The target is a STAS/SEC14 domain-containing protein from Comamonadaceae.

Target sequence: MSFDIAVHDEAQLTRVAVTGRVTLGQLASLMQVLQVDSRAWPHEFVLLDFSGIEDRFPATEKELLGHVARCRLLGRRVTVRWPADAPHA

Starting minibinder sequence: EEEEDEEEVEILAEEARARREKLIRLAAEYFKDDPDGLDLFFHLLKIIIARRIKRAKNNPAAALESVITLLRQFIEFLEQLKRERRAQ

All structures and binding outcomes here are computed predictions, with no measurements behind them.

What does L40→I do in the binder's second helix?

The predicted binding is essentially unchanged, and the starting design remains the baseline. Isoleucine packs against the same target residues as leucine: F3, Q26, S29 and L30. Binder D36 also picks up contact with target Q26. This partly hydrophobic patch seems to accept either branching pattern in an aliphatic side chain of this size.

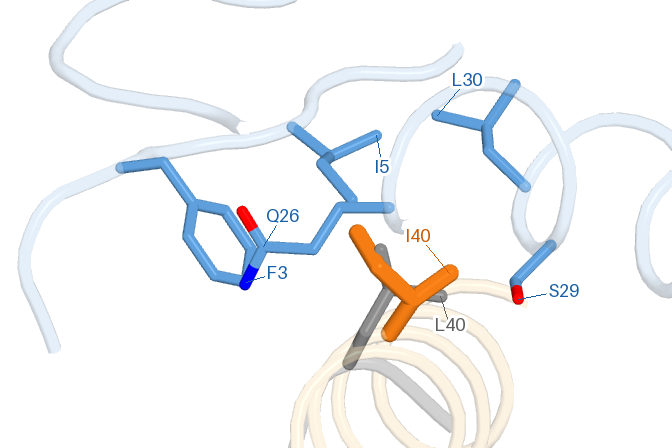
Binder L40→I near target F3, I5, Q26, S29 and L30, with the old side chain in gray, the new one in orange and target residues in blue. The close-ups each come from a single predicted structure, whose polar contacts are dashed; the description keeps to bonds found in a majority of the models.

How does the binder respond to R52→N, further along that helix?

It is predicted to bind much more weakly, so the mutation is dropped. Binder R52 forms a salt bridge with target D37, whereas the asparagine variant cannot be placed reliably on the target. Asparagine is shorter and neutral, so it probably lacks both the reach and the charge this pairing needs.

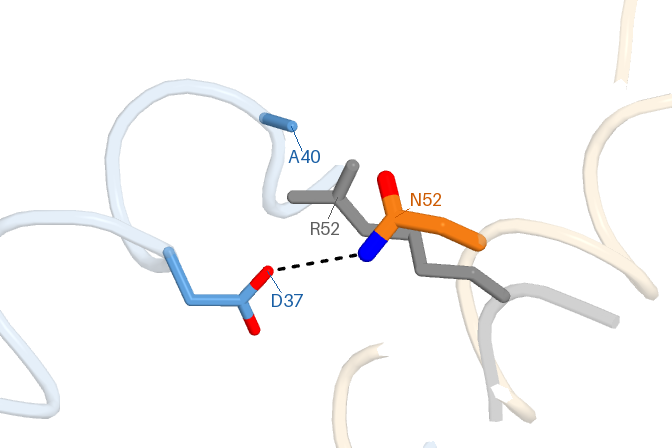
Binder R52→N beside target D37 and A40.

What happens with L40→I + I47→V?

The modelled interaction is about as strong as before, and the baseline stays. Binder I40 again keeps the contacts of leucine. At position 47, the shorter valine still touches target V7 but no longer reaches I5. Meanwhile binder D36 meets target Q26, and binder D39 meets target F3. The contact between position 47 and I5 appears dispensable in this setting.

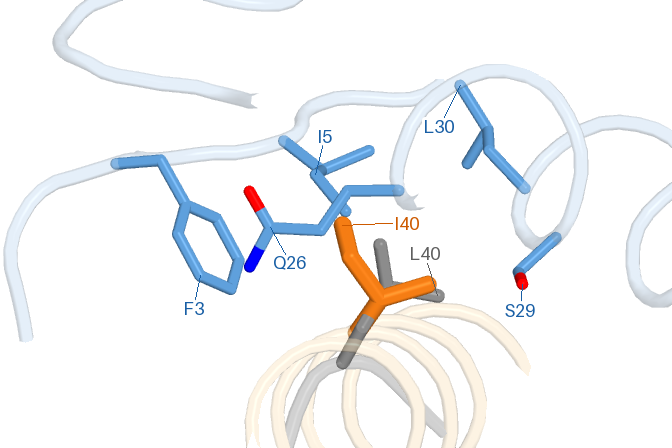
The binder's L40→I mutation among target F3, I5, Q26, S29 and L30.

What comes of F31→Y in the binder's first helix?

The modelled interface improves, and this variant becomes the baseline. The phenylalanine has no consistent contact with the target, but the hydroxyl of tyrosine allows a hydrogen bond to target Q32. Binder D36 also gains packing with target Q26, and binder L40 with target I5. The likely benefit is a new polar link to the target's helix that leaves the aromatic ring in place.

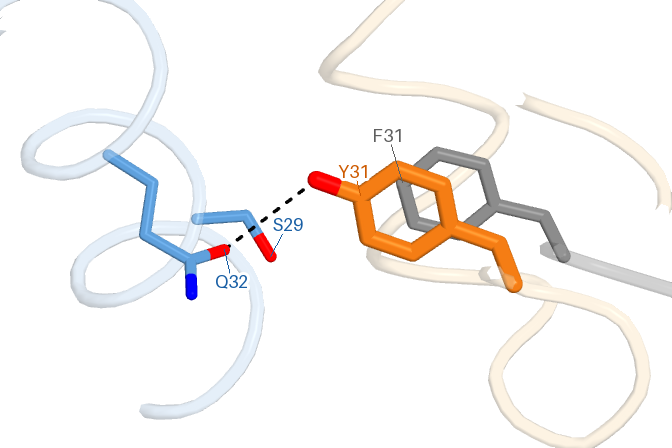
Binder F31→Y next to target S29 and Q32.

How does L44→Q fare in the middle of the binder's second helix?

The predicted effect is strongly negative, and the mutation is not kept. Binder L44 lies against a wholly hydrophobic patch formed by target I5, L30, V33 and L34. With glutamine, no dependable bound arrangement emerges. Burying an amide here would probably cost it its hydrogen bonds to water, with little on offer to replace them.

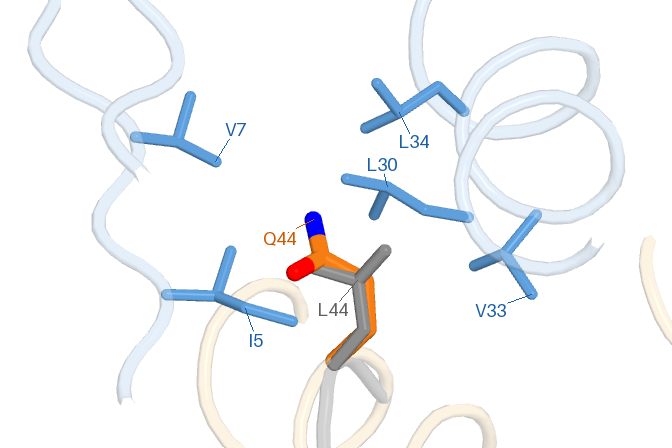
Binder L44→Q amid target I5, V7, L30, V33 and L34.

And what about H43→Q + L44→D?

This pair is predicted to impair binding severely, and the baseline is unchanged. Binder H43 rests on target M1, F3 and I5, next to the hydrophobic patch under binder L44. The variant's position on the target is too uncertain to assign new contacts. A carboxylate in that patch is the likelier problem, given the result with glutamine at 44, but the two mutations cannot be separated here.

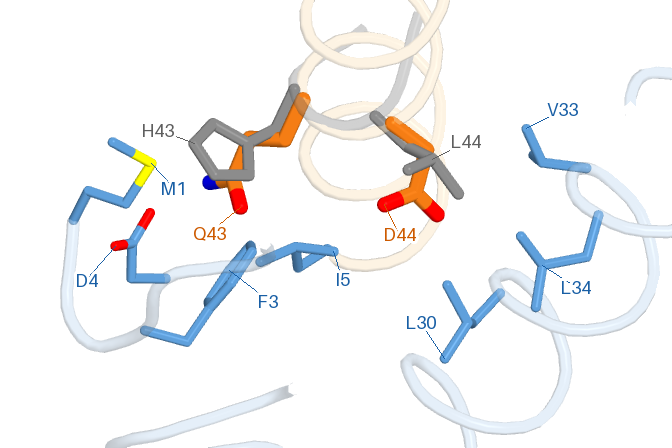
Binder H43→Q + L44→D, overlaid on the earlier design's pose, near target F3, I5, L30, V33 and L34.

What is the effect of R51→I on the binder?

The modelled interaction gets far weaker, so arginine stays. Binder R51 forms salt bridges with target D9 and D37, packs against V7 and hydrogen-bonds to the V7 backbone. It thereby ties a target strand and a target helix to the binder. Isoleucine could offer only nonpolar packing, which plausibly explains why this variant finds no convincing binding mode.

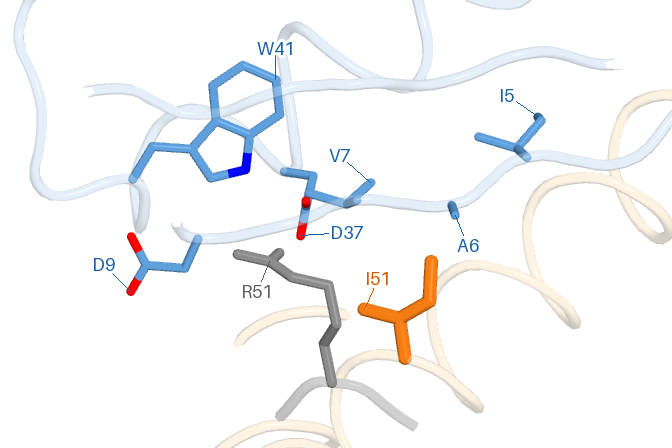
Binder R51→I facing target V7, D9, D37 and W41.

What does L44→A do at the center of the interface?

The binder is predicted to bind much more tightly, and this variant, which retains Y31, is the new baseline. Where leucine touches target I5, L30, V33 and L34, alanine touches only V33. Binder I47 also loses contact with target V7, while binder F77 gains contact with target Q35.

These contacts alone do not explain the gain. One possibility is that leucine crowds the site, and a methyl group lets the helices settle better without burying the polar atoms that glutamine or aspartate would bring.

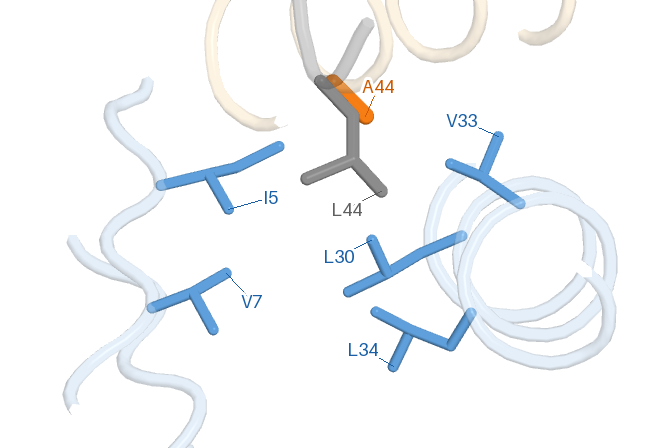
Binder L44→A opposite target I5, V7, L30, V33 and L34.

Where does D36→G + F77→L leave the binder?

Predicted binding stays about level, and neither mutation is carried forward. In the second helix, glycine loses the packing of aspartate against target Q26 but keeps the backbone hydrogen bond to it, which needs no side chain. In the third helix, leucine retains target Q32 and V36 but loses Q35, and binder L81 comes into contact with Q32. The losses may be minor or may offset the gain.

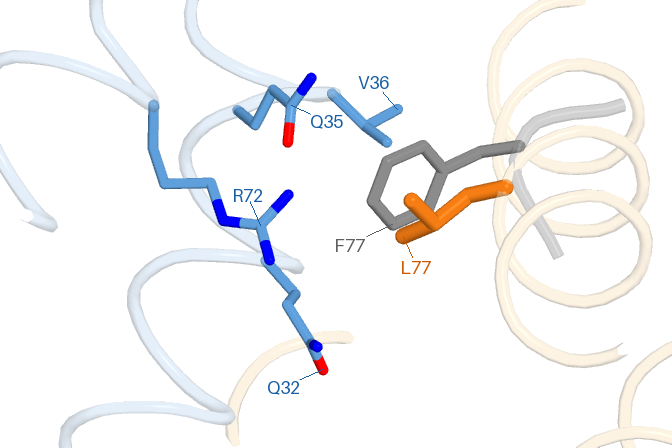
The binder's F77→L mutation near target Q32, Q35, V36 and R72.

What follows from L40→F in the binder?

The modelled interface deteriorates sharply, and the variant is set aside. Like leucine, phenylalanine packs against target F3, I5, Q26 and L30, but it trades contact with S29 for contact with V22. Since isoleucine is tolerated here, the trouble may be the bulk and rigidity of the ring, which could keep the binder from sitting close to the target's helix.

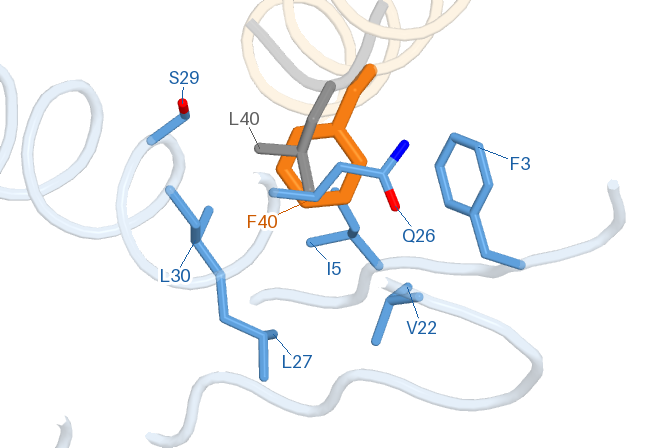
Binder L40→F surrounded by target F3, I5, V22, Q26, S29 and L30.

How does R52→M affect the binder?

A large drop in binding is predicted, and R52 is retained. Methionine is long and flexible, but it cannot reproduce the salt bridge to target D37, and the model gives no trustworthy placement for the variant. Taken with the asparagine result, this suggests that neither length nor polarity alone replaces the positive charge.

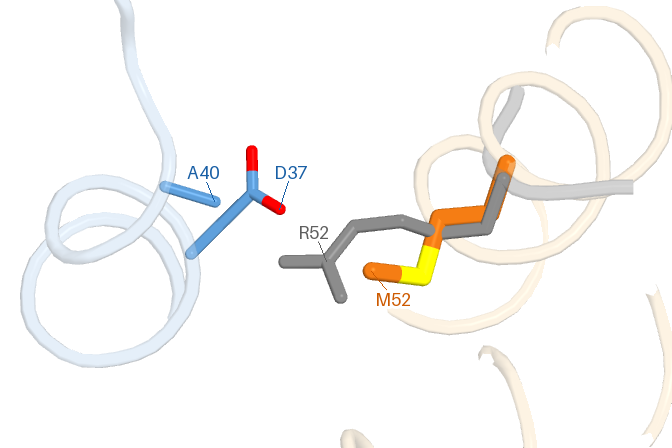
Binder R52→M close to target D37 and A40.

What does G37→A + L40→M bring to the binder's second helix?

The pair is predicted to improve binding and joins Y31 and A44 in the baseline. Binder G37 only grazes target Q26 and S29, whereas A37 makes a backbone hydrogen bond to S29. Methionine keeps the contacts of leucine with target F3, I5, Q26, S29 and L30. Target S29 also gains packing from binder Y31 and a hydrogen bond with the backbone of binder F41.

Alanine may steady the helix, and flexible methionine may adapt better to the patch. Because they arrive together, neither can be given the credit alone.

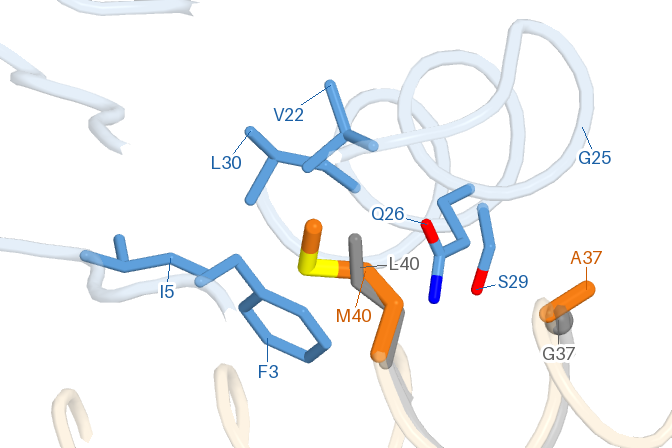
Binder G37→A + L40→M near target F3, I5, Q26, S29 and L30.

What is the result of R52→H + L70→F?

The modelled interaction gets weaker, so both mutations are discarded. Histidine makes a hydrogen bond to target D37 in place of the salt bridge. In the binder's third helix, L70 scarcely reaches target V36 and D37, while phenylalanine packs against them. Elsewhere, binder R51 loses its hydrogen bond to the backbone of target V7, and binder R55 loses a salt bridge with target D9. Mostly neutral histidine is probably an incomplete substitute for arginine, though the new ring at 70 could also disturb this charged cluster.

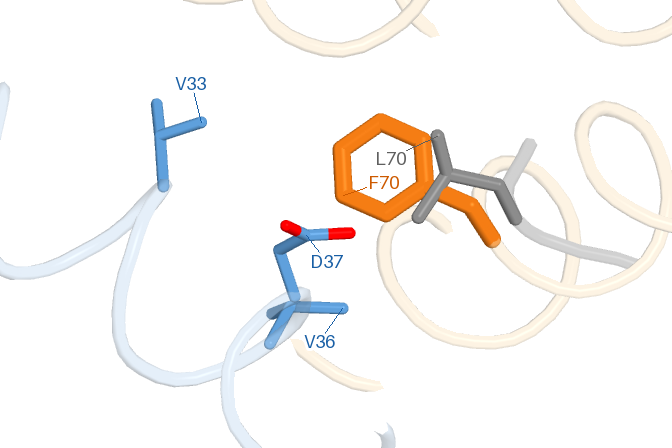
The binder's L70→F mutation beside target V33, V36 and D37.

How does the binder fare with I48→K + L81→V?

It is predicted to bind far more weakly, and the baseline holds. Binder I48 packs against target D37, while binder L81, in the third helix, only brushes target Q32. How the variant would dock is uncertain. Lysine might seem a natural partner for D37, but binder R51 and R52 already pair with it, and another positive charge could crowd them. That remains an inference, since valine, which is less favorable in helices, may contribute too.

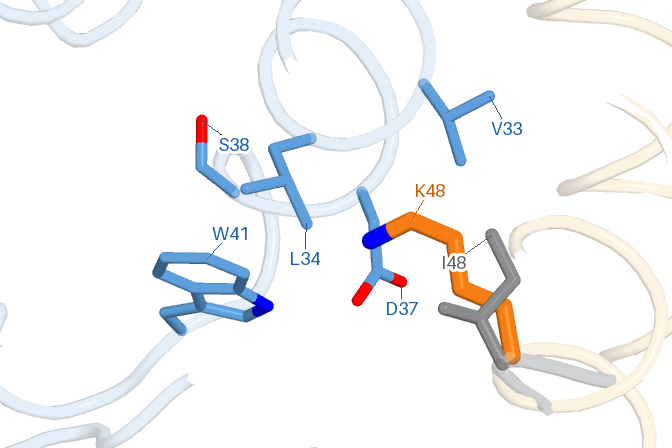
The binder's I48→K mutation, superposed on the earlier design's pose, near target V33, L34, D37 and W41.

What does Q73→H + F77→L change in the binder's third helix?

The predicted effect is roughly neutral, and the pair is not adopted. Glutamine makes only glancing contact with target V36 and R39, whereas histidine hydrogen-bonds to R39. Leucine at 77 again keeps target Q32 and V36 and gives up Q35. With both variants containing L77 coming out level, an aromatic ring seems optional at this position.

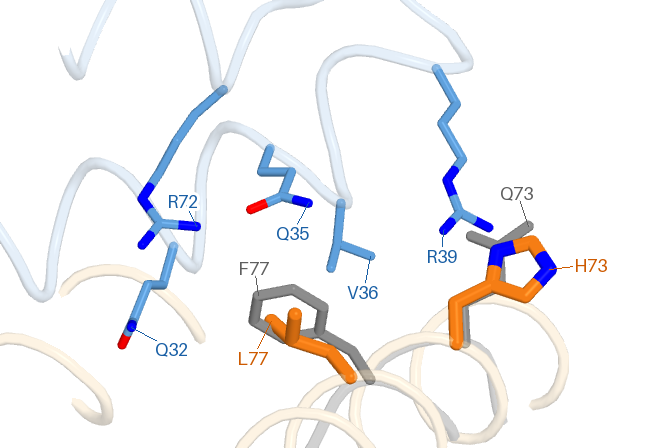
Binder Q73→H + F77→L near target Q32, Q35, V36 and R39.

What happens when the binder carries M40→L + H43→A?

The modelled interface deteriorates, so M40 and H43 stay. Leucine keeps target F3, I5, Q26 and L30 but lacks the contact of methionine with S29. Alanine at 43 still touches target F3 but falls short of I5, which histidine reaches. The backbone hydrogen bond from binder F41 to target S29 also disappears. Looser contact with either the strand or the helix could be responsible, and this variant does not distinguish them.

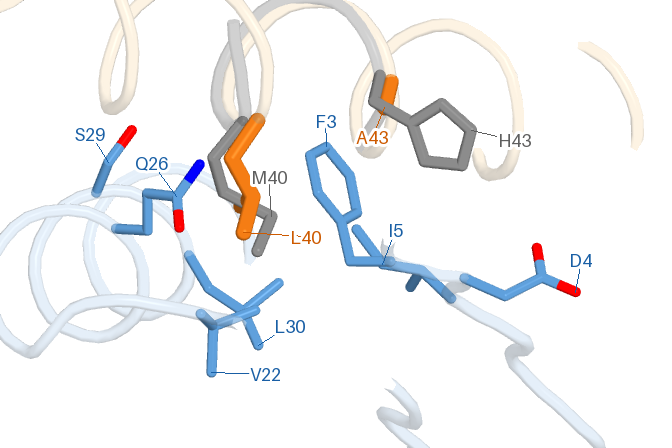
Binder M40→L + H43→A against target F3, I5, Q26, S29 and L30.

And what does I48→A do to the binder?

There is no appreciable change in predicted binding, and the baseline is kept. Alanine still packs against target D37, as isoleucine does, although binder R51 loses its hydrogen bond to the backbone of target V7. Bulk at position 48 therefore seems unnecessary, and that hydrogen bond may matter less than the salt bridges of R51.

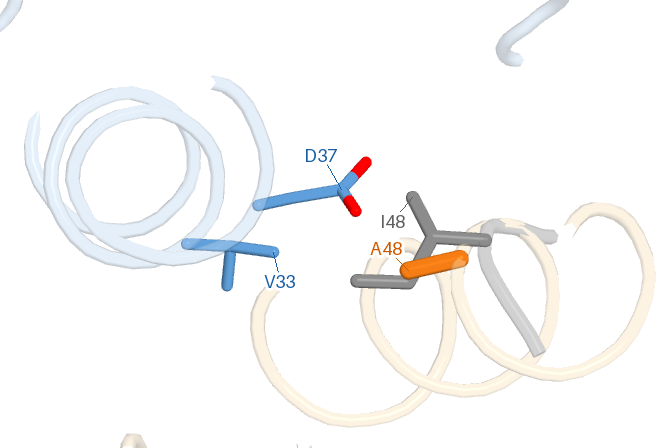
Binder I48→A next to target V33 and D37.

Which design comes out best overall?

It is the baseline carrying F31→Y + G37→A + L40→M + L44→A, which has a confidently modelled interface and is predicted to bind much more tightly than the starting design.

Final minibinder sequence: EEEEDEEEVEILAEEARARREKLIRLAAEYYKDDPDALDMFFHALKIIIARRIKRAKNNPAAALESVITLLRQFIEFLEQLKRERRAQ

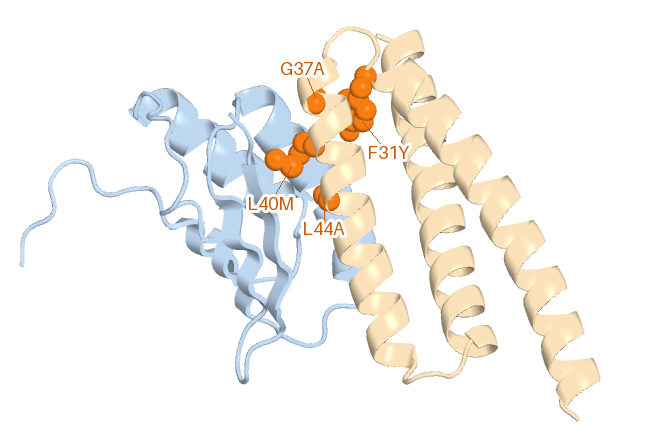
The whole final complex, with the target in pale blue, the binder in pale orange and the side chains that differ from the start as orange spheres.

So what does this target want from a binder?

The predictions favor a helix lying along the target's strand at F3 to D9 and its helix at Q26 to D37. At one end, they favor arginines at binder positions 51 and 52, pairing with target D9 and D37, with binder R55 also meeting D9. In the middle, they favor small, nonpolar alanine at binder position 44, against target V33.

At the other end, the models prefer an aliphatic side chain at binder position 40, with the best result from methionine together with A37. Binder H43 covers target F3 and I5, and binder Y31 hydrogen-bonds to target S29 and Q32. From the third helix, binder F74 and F77 cover the target surface around V36. Binder positions 47, 48 and 77 appear to tolerate smaller nonpolar residues.

The predictions argue against replacing either R51 or R52, putting a polar or charged group at binder position 44, or placing phenylalanine at 40. Lysine at 48 is suspect as well, though it is seen only alongside another mutation. Throughout, matching the size and charge of each side chain to its site appears to count for more than adding contacts.